The target is a DUF721 domain-containing protein from Hydrocarboniphaga.

Target sequence: MHDDAVSLIGTLRQQPHPLRDLIERAERISALDNALRQWTQEPWFQSIRLANIRGDTVVLFASNAAALVPLRYRQQELLSFLRDSLKLSCTRLETKVRLSVNRRFTRV

Starting antibody Fv, with each chain numbered sequentially: VH: QVQLVQSGAEVKKPGESVKVSCKASGYAFELYPLHWVRQAPGQGLEWMGWILTIVGATQYNEKFKGRVTITADKSTSTAYMELSSLRSEDTAVYYCARFQDNLQYWGQGTTVTVSS VL: DIQMTQSPSSLSASVGDRVTITCKASQNLSGGVAWYQQKPGKAPKLLISSENPLQSGVPSRFSGSGSGTDFTLTISSLQPEDFATYFCQQLPSYPKTFGQGTKVEIK

In silico complex, binder last:
Amino acid sequence: MHDDAVSLIGTLRQQPHPLRDLIERAERISALDNALRQWTQEPWFQSIRLANIRGDTVVLFASNAAALVPLRYRQQELLSFLRDSLKLSCTRLETKVRLSVNRRFTRV
Amino acid sequence: QVQLVQSGAEVKKPGESVKVSCKASGYAFELYPLHWVRQAPGQGLEWMGWILTIVGATQYNEKFKGRVTITADKSTSTAYMELSSLRSEDTAVYYCARFQDNLQYWGQGTTVTVSS
Amino acid sequence: DIQMTQSPSSLSASVGDRVTITCKASQNLSGGVAWYQQKPGKAPKLLISSENPLQSGVPSRFSGSGSGTDFTLTISSLQPEDFATYFCQQLPSYPKTFGQGTKVEIK
């Protein structure tokens, strides 16, 4: 049984090349965020999401500022995970606080 | 509804290989990592590794590096774990699992028995 | 790798008893542990991540506590459905590592 989101994605991939490239990038960012979930299972990390990757910088959103403390403390460890496990060419993290962070179609 | 359905029980001899399958349904298989975890009789759980096919990412427990290969086929939404050079201590129940924060989905388990 | 050691390996208890299970890590854990319940022939079920019941439907009689290397699962008033094996898991890092389990049996 296909849900409507899977069916819609199939339709959008038939779009002209520039739109297809945008959709594929969004899917890649989403998948990398799902892989990011695997770095640690500590509860504070559940409020951190992958927002974007720009050059050597990985951009994260935090849904509350309390998560920034443990994140800063383990920043180099996270960068190593991103490079070693996710094969990203990143040297920096940029974190922005956002009042509300919606997970895509999978919810806790 | 998310489901993970594994292949049936296997009986193997030392030195052989086993390949356990895990068919996923109810979610976009290629966008979420899938883990393999085993449990020897009367013992705790032992994490083996995970795979995320869309970006080619894997992570293996170094304990099994060289003997375990985790693969996936997105066209059939099926993940595979192959363990080679089997020994009697590899006798265990093998689980596939999807871990996403506090949401966990587990396969029913596949018993692999390695006996001489 | 972080090794997790549980005690006791088994215990006998009656309905209504307060049960405690301990888990010791081979090094300090900044982020605590998760606790799982497993019944015979079934896959593990996540009960607690860190100190709070996490899953919908996990009764409040289950609680986790501890820091550093020593962690405890408490069942404040044991119920018939709680007879099972319980495992801890360290949360901070890979490889994921688990305690060997504690079997809670009917006295």

Nothing here is measured; every structure and every effect on binding is a computed prediction.

Round 1 makes heavy R98T in CDR-H3, where the arginine has no lasting contact with the target. The mutation is predicted to weaken binding greatly, so the starting design remains the current lead. The variant has no reliable bound position. Contacts do not explain the loss, though the arginine may support the shape of the loop.

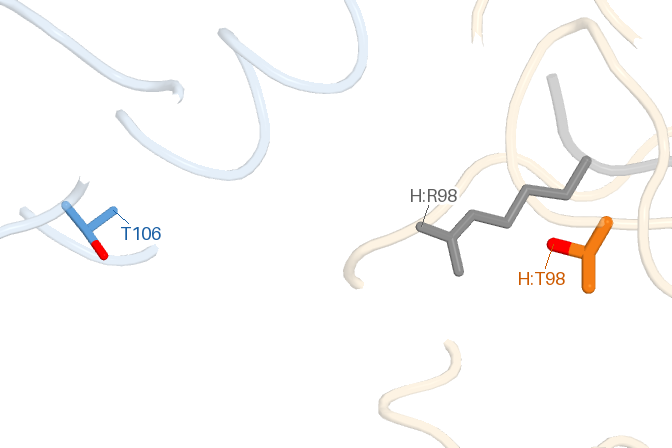
Heavy R98T with target T106, showing the old side chain in gray, the new one in orange and the target in blue. The close-ups each come from a single predicted structure, whose polar contacts are dashed; only those that persist from model to model count as bonds in the text.

Round 2 makes heavy Q100Y, replacing a CDR-H3 glutamine that hydrogen-bonds to target N34. The computed verdict for binding is little change, and the glutamine stays. The tyrosine lies against target N34, R37 and R107, and this packing may offset the lost hydrogen bond.

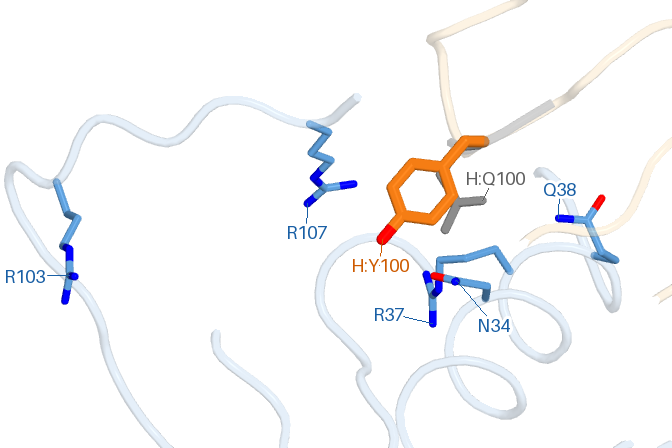
Heavy Q100Y with target N34, R37, Q38, R103 and R107.

Round 3 tries heavy F99I in CDR-H3, where the backbone hydrogen-bonds to target Q38. The variant is expected to bind about as well as the current lead and is not kept. Isoleucine retains the bond, and heavy W50 gains contact with target Q38. A contact made through the backbone can apparently survive an exchange of hydrophobic side chains.

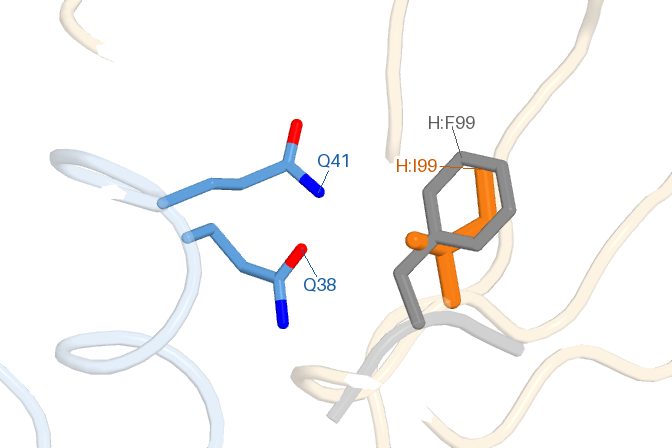
Heavy F99I with target Q38 and Q41.

Round 4 makes heavy P33L in CDR-H1, where the proline rests against target N34, A35 and Q38. Once it is made, the modelled interaction is severely undermined, and the proline stays. No dependable complex emerges. Leucine probably reaches too far for a position so close to the target helix.

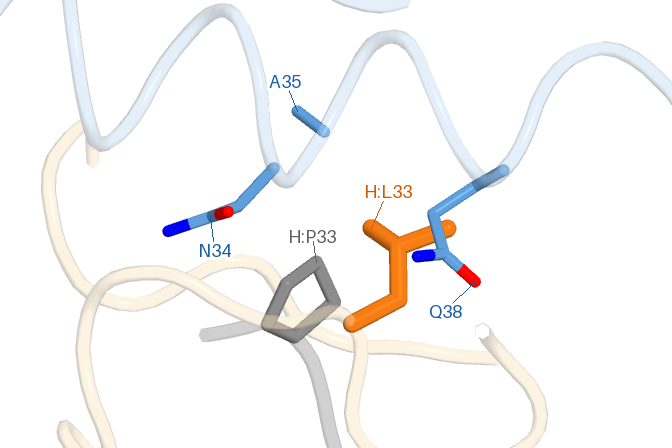
Heavy P33L laid onto the earlier design's pose, with target N34, A35 and Q38.

Round 5 makes heavy Y32F, removing the hydroxyl from a CDR-H1 ring that leans on target N34. Binding is predicted to stay about the same, and the mutation is set aside. Phenylalanine keeps the contact, suggesting that the ring matters more than the hydroxyl. The salt bridge from heavy D101 to target R37 disappears at no evident cost.

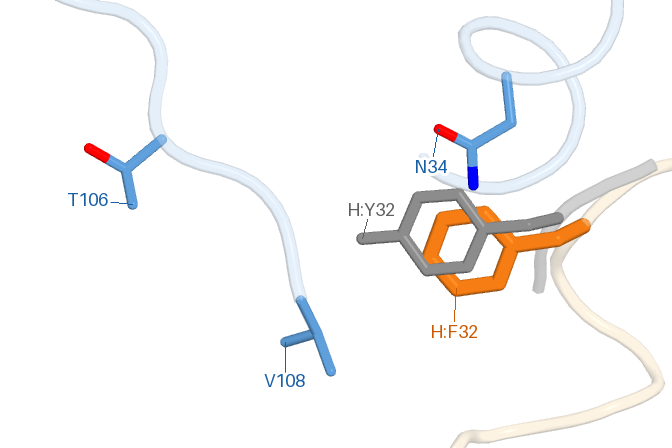
Heavy Y32F with target N34, T106 and V108.

Round 6 combines heavy R98T, light S30D and light L91I. Heavy R98 has no stable target contact, while light S30 in CDR-L1 hydrogen-bonds to target E42. Light L91 in CDR-L3 bonds through its backbone to target T40 and Q41 and lies against Q41 and E42. The computed verdict is severe impairment, and all three are dropped. The variant cannot be placed on the target with confidence. Heavy R98T could account for this alone, as in round 1, although an aspartate near target E42 may add repulsion.

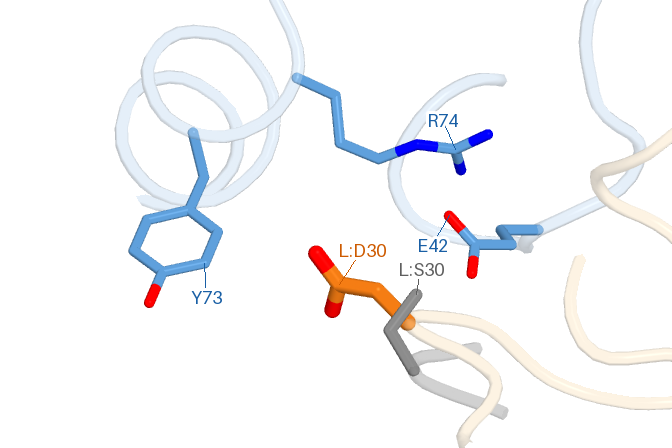
Light S30D laid onto the earlier design's pose, with target E42, Y73 and R74.

Round 7 tries heavy Q100G, removing the side chain of the residue that hydrogen-bonds to target N34. The variant is expected to bind worse and is discarded. Glycine only grazes target Q41. Since tyrosine is tolerated here, the position seems to need a side chain that reaches the target, and glycine may also loosen the loop.

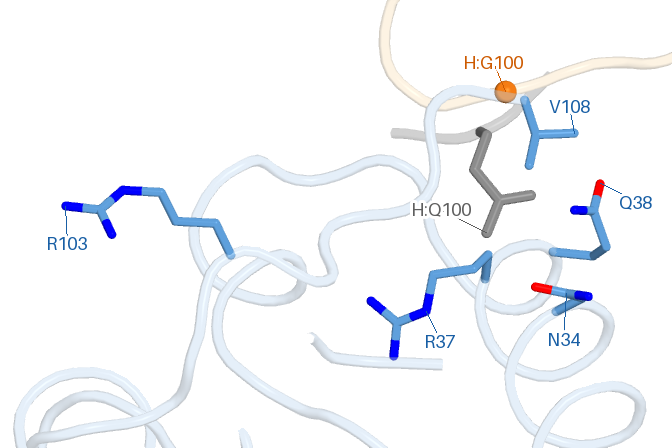
Heavy Q100G with target N34, R37, Q38, R103 and V108.

Round 8 makes heavy A57I in CDR-H2, where the alanine hardly reaches target S85 and L86. With it in place, the modelled interaction is strengthened, and the variant becomes the current lead. Isoleucine packs against target L86, probably covering a hydrophobic surface that alanine is too short to bury. Nearby, heavy Q59 gains a hydrogen bond to target S85, and heavy W50 trades target F81 for A35. Light S30 picks up contact with target R74, while it and light G31 lose their bonds to target E42.

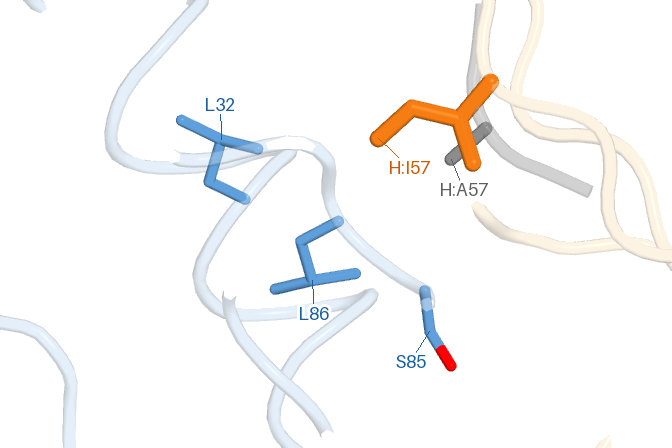
Heavy A57I with target L32, S85 and L86.

Round 9 makes light P92Y in CDR-L3, where the proline backbone hydrogen-bonds to target R74. The mutation is predicted to strengthen binding and joins heavy A57I in the current lead. Tyrosine keeps that bond, adds a backbone bond to target T40, and lies against target E42 and R74. Light S30 bonds to target E42 again, light L91 regains its backbone pairing with target Q41, and heavy I54 meets target E27. Heavy D101 loses its salt bridge to target R37, and both it and heavy N102 release target Q46. The gain plausibly comes from a broad ring covering long charged side chains, together with a better-seated loop backbone.

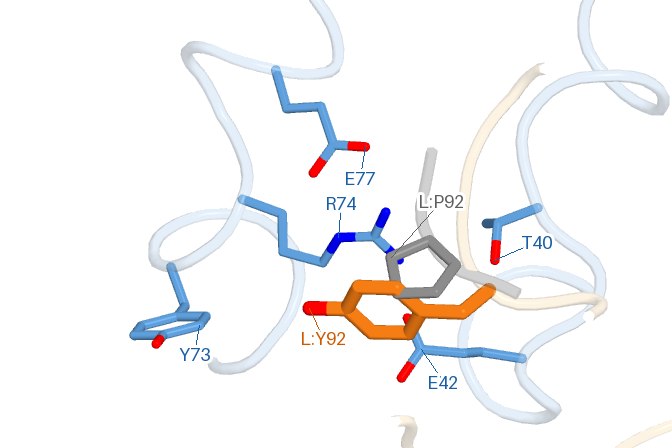
Light P92Y with target T40, E42, Y73, R74 and E77.

Round 10 makes heavy Y32G, taking away the ring that rests on target N34. The computed verdict for binding is a large impairment, so the tyrosine stays. Glycine merely brushes target V108, and heavy Q100 loses its hydrogen bond to target N34. Taken with round 5, this suggests that the aromatic ring both supplies packing and steadies its neighbors.

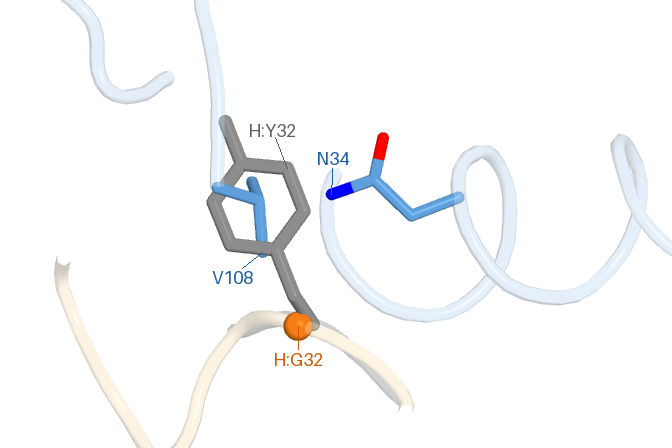
Heavy Y32G with target N34 and V108.

Round 11 tries heavy P33V at the proline that touches target N34, A35 and Q38. The variant is expected to bind about equally well and is not adopted. Valine still meets target A35 and Q38, though heavy W50 loses target A35 and heavy V55 loses target L32. The site appears to accept a compact side chain, whereas leucine is probably too long.

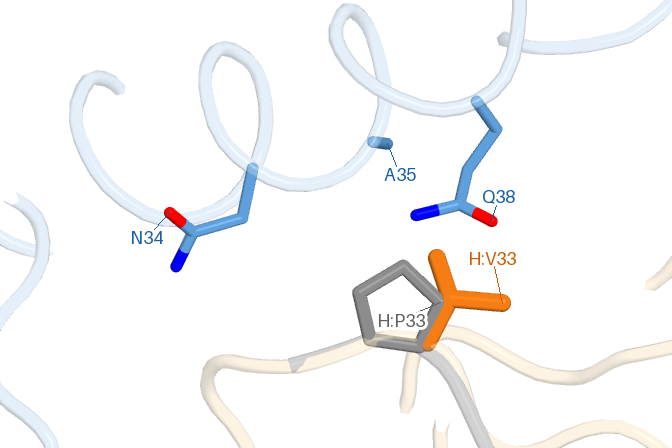
Heavy P33V with target N34, A35 and Q38.

Round 12 combines heavy F99L, D101V and L103D in CDR-H3. Heavy F99 has a backbone bond to target Q38, heavy D101 now only skims target R37 and Q41, and heavy L103 has no persistent target contact. Once these are made, the modelled interaction is strengthened, and all three enter the current lead. Heavy V101 packs against target Q41, heavy L99 scarcely contacts target Q38, and heavy D103 forms no lasting contact. Heavy Q100 moves its hydrogen bond from target N34 to Q38, which also gains a bond from light K96 but loses contact with heavy P33. Light S30 adds a backbone bond to target E42, and light S93 loses its bond to target E77. The new packing and the bonds around target Q38 may explain the gain, but no single mutation can be credited.

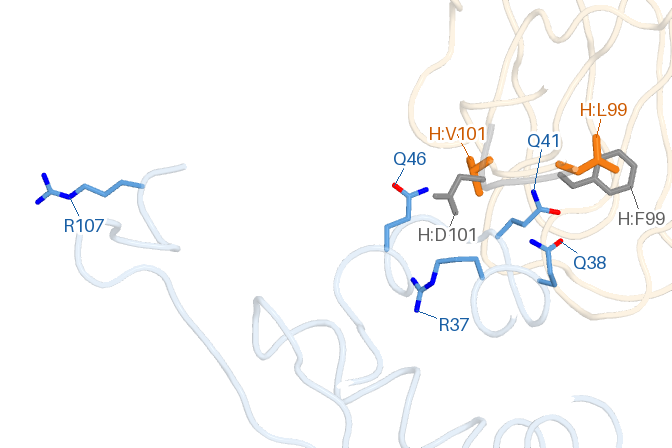
Heavy D101V and F99L with target R37, Q38, Q41, Q46 and R107.

Round 13 combines heavy I54T in CDR-H2 with light Y92R and Y94H in CDR-L3. Heavy I54 touches target E27, and light Y92 covers target E42 and R74 while its backbone bonds to T40 and R74. Light Y94 lies against target Q38, W39 and F81 and pairs backbones with W39. The set is predicted to leave binding about unchanged and is not kept. Heavy T54 meets target A31 instead, and light H94 loses only the packing with target Q38. Light R92 keeps the tyrosine's contacts and forms a salt bridge with target E77, but sits near the like charge of target R74. Light S93 gains bonds to target R74 and E77, while light S30 and G31 lose backbone bonds to target E42. These gains and losses may cancel.

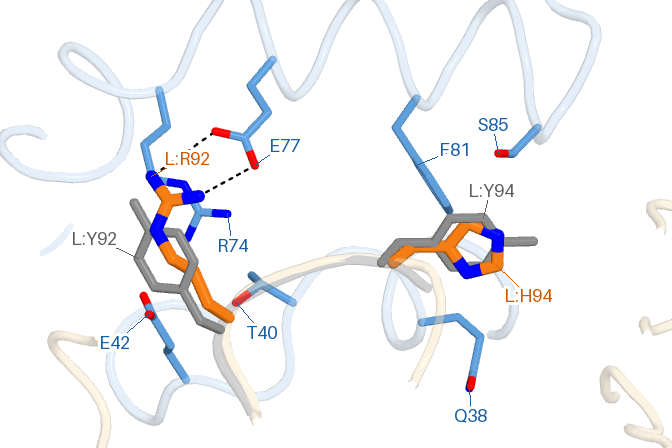
Light Y92R and Y94H with target Q38, T40, E42, R74, E77, F81 and S85.

Round 14 makes heavy L99D, where the leucine has only faint contact with target Q38. The computed verdict for binding is impairment, and the leucine stays. Aspartate restores the backbone bond to target Q38, and some contacts appear elsewhere, including heavy P33 against that same residue. However, target Q38 loses its packing with heavy H35 and its bond to heavy Q100. A charge probably unsettles a site that accommodates phenylalanine, isoleucine and leucine.

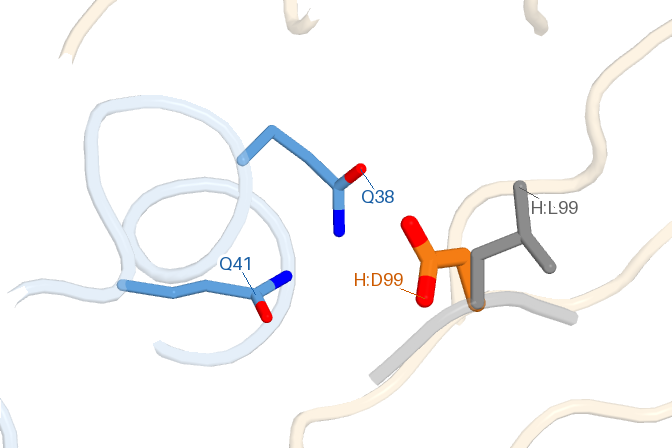
Heavy L99D with target Q38 and Q41.

Round 15 tries light Y92F at the tyrosine that covers target E42 and R74 and bonds through its backbone to T40 and R74. The variant is expected to bind about equally well, so the current lead stands. Phenylalanine preserves all these contacts, implying that the hydroxyl adds little.

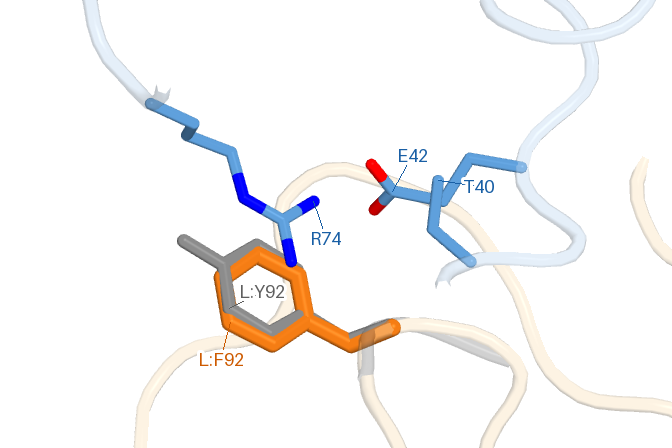
Light Y92F with target T40, E42 and R74.

The best design overall is the lead from round 12, carrying heavy A57I, F99L, D101V and L103D with light P92Y. It is predicted to bind far better than the starting design, and its interface is modelled with confidence.

Final sequences: VH: QVQLVQSGAEVKKPGESVKVSCKASGYAFELYPLHWVRQAPGQGLEWMGWILTIVGITQYNEKFKGRVTITADKSTSTAYMELSSLRSEDTAVYYCARLQVNDQYWGQGTTVTVSS VL: DIQMTQSPSSLSASVGDRVTITCKASQNLSGGVAWYQQKPGKAPKLLISSENPLQSGVPSRFSGSGSGTDFTLTISSLQPEDFATYFCQQLYSYPKTFGQGTKVEIK

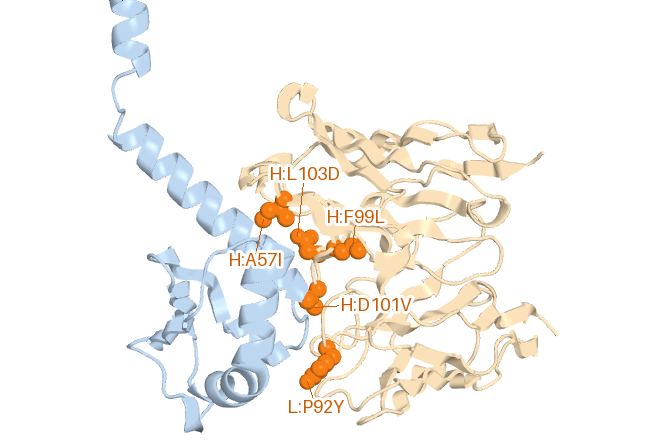
The whole final complex, with the target in pale blue, the binder in pale orange and side chains that differ from the start as orange spheres.

Along the target helix bearing N34, A35 and Q38, the predictions favor an aromatic ring at heavy 32 and a compact proline or valine at heavy 33. They also favor a hydrophobic side chain at heavy 57 long enough to reach target L86, and a large one, such as tyrosine or phenylalanine, at light 92 over target E42 and R74. In CDR-H3 they prefer a hydrophobic residue at heavy 99 and a side chain that reaches the target at heavy 100, while heavy V101 and D103 are supported only in combination with heavy L99.

In the final model, heavy H35, heavy Q100, light Q89 and light K96 supply hydrogen bonds around target Q38 and Q41, and the CDR-L3 backbone bonds along target W39 to E42. The predictions argue against glycine at heavy 32 or 100, leucine at heavy 33 and aspartate at heavy 99. They also favor keeping heavy R98 over threonine, even though the arginine has no lasting contact with the target.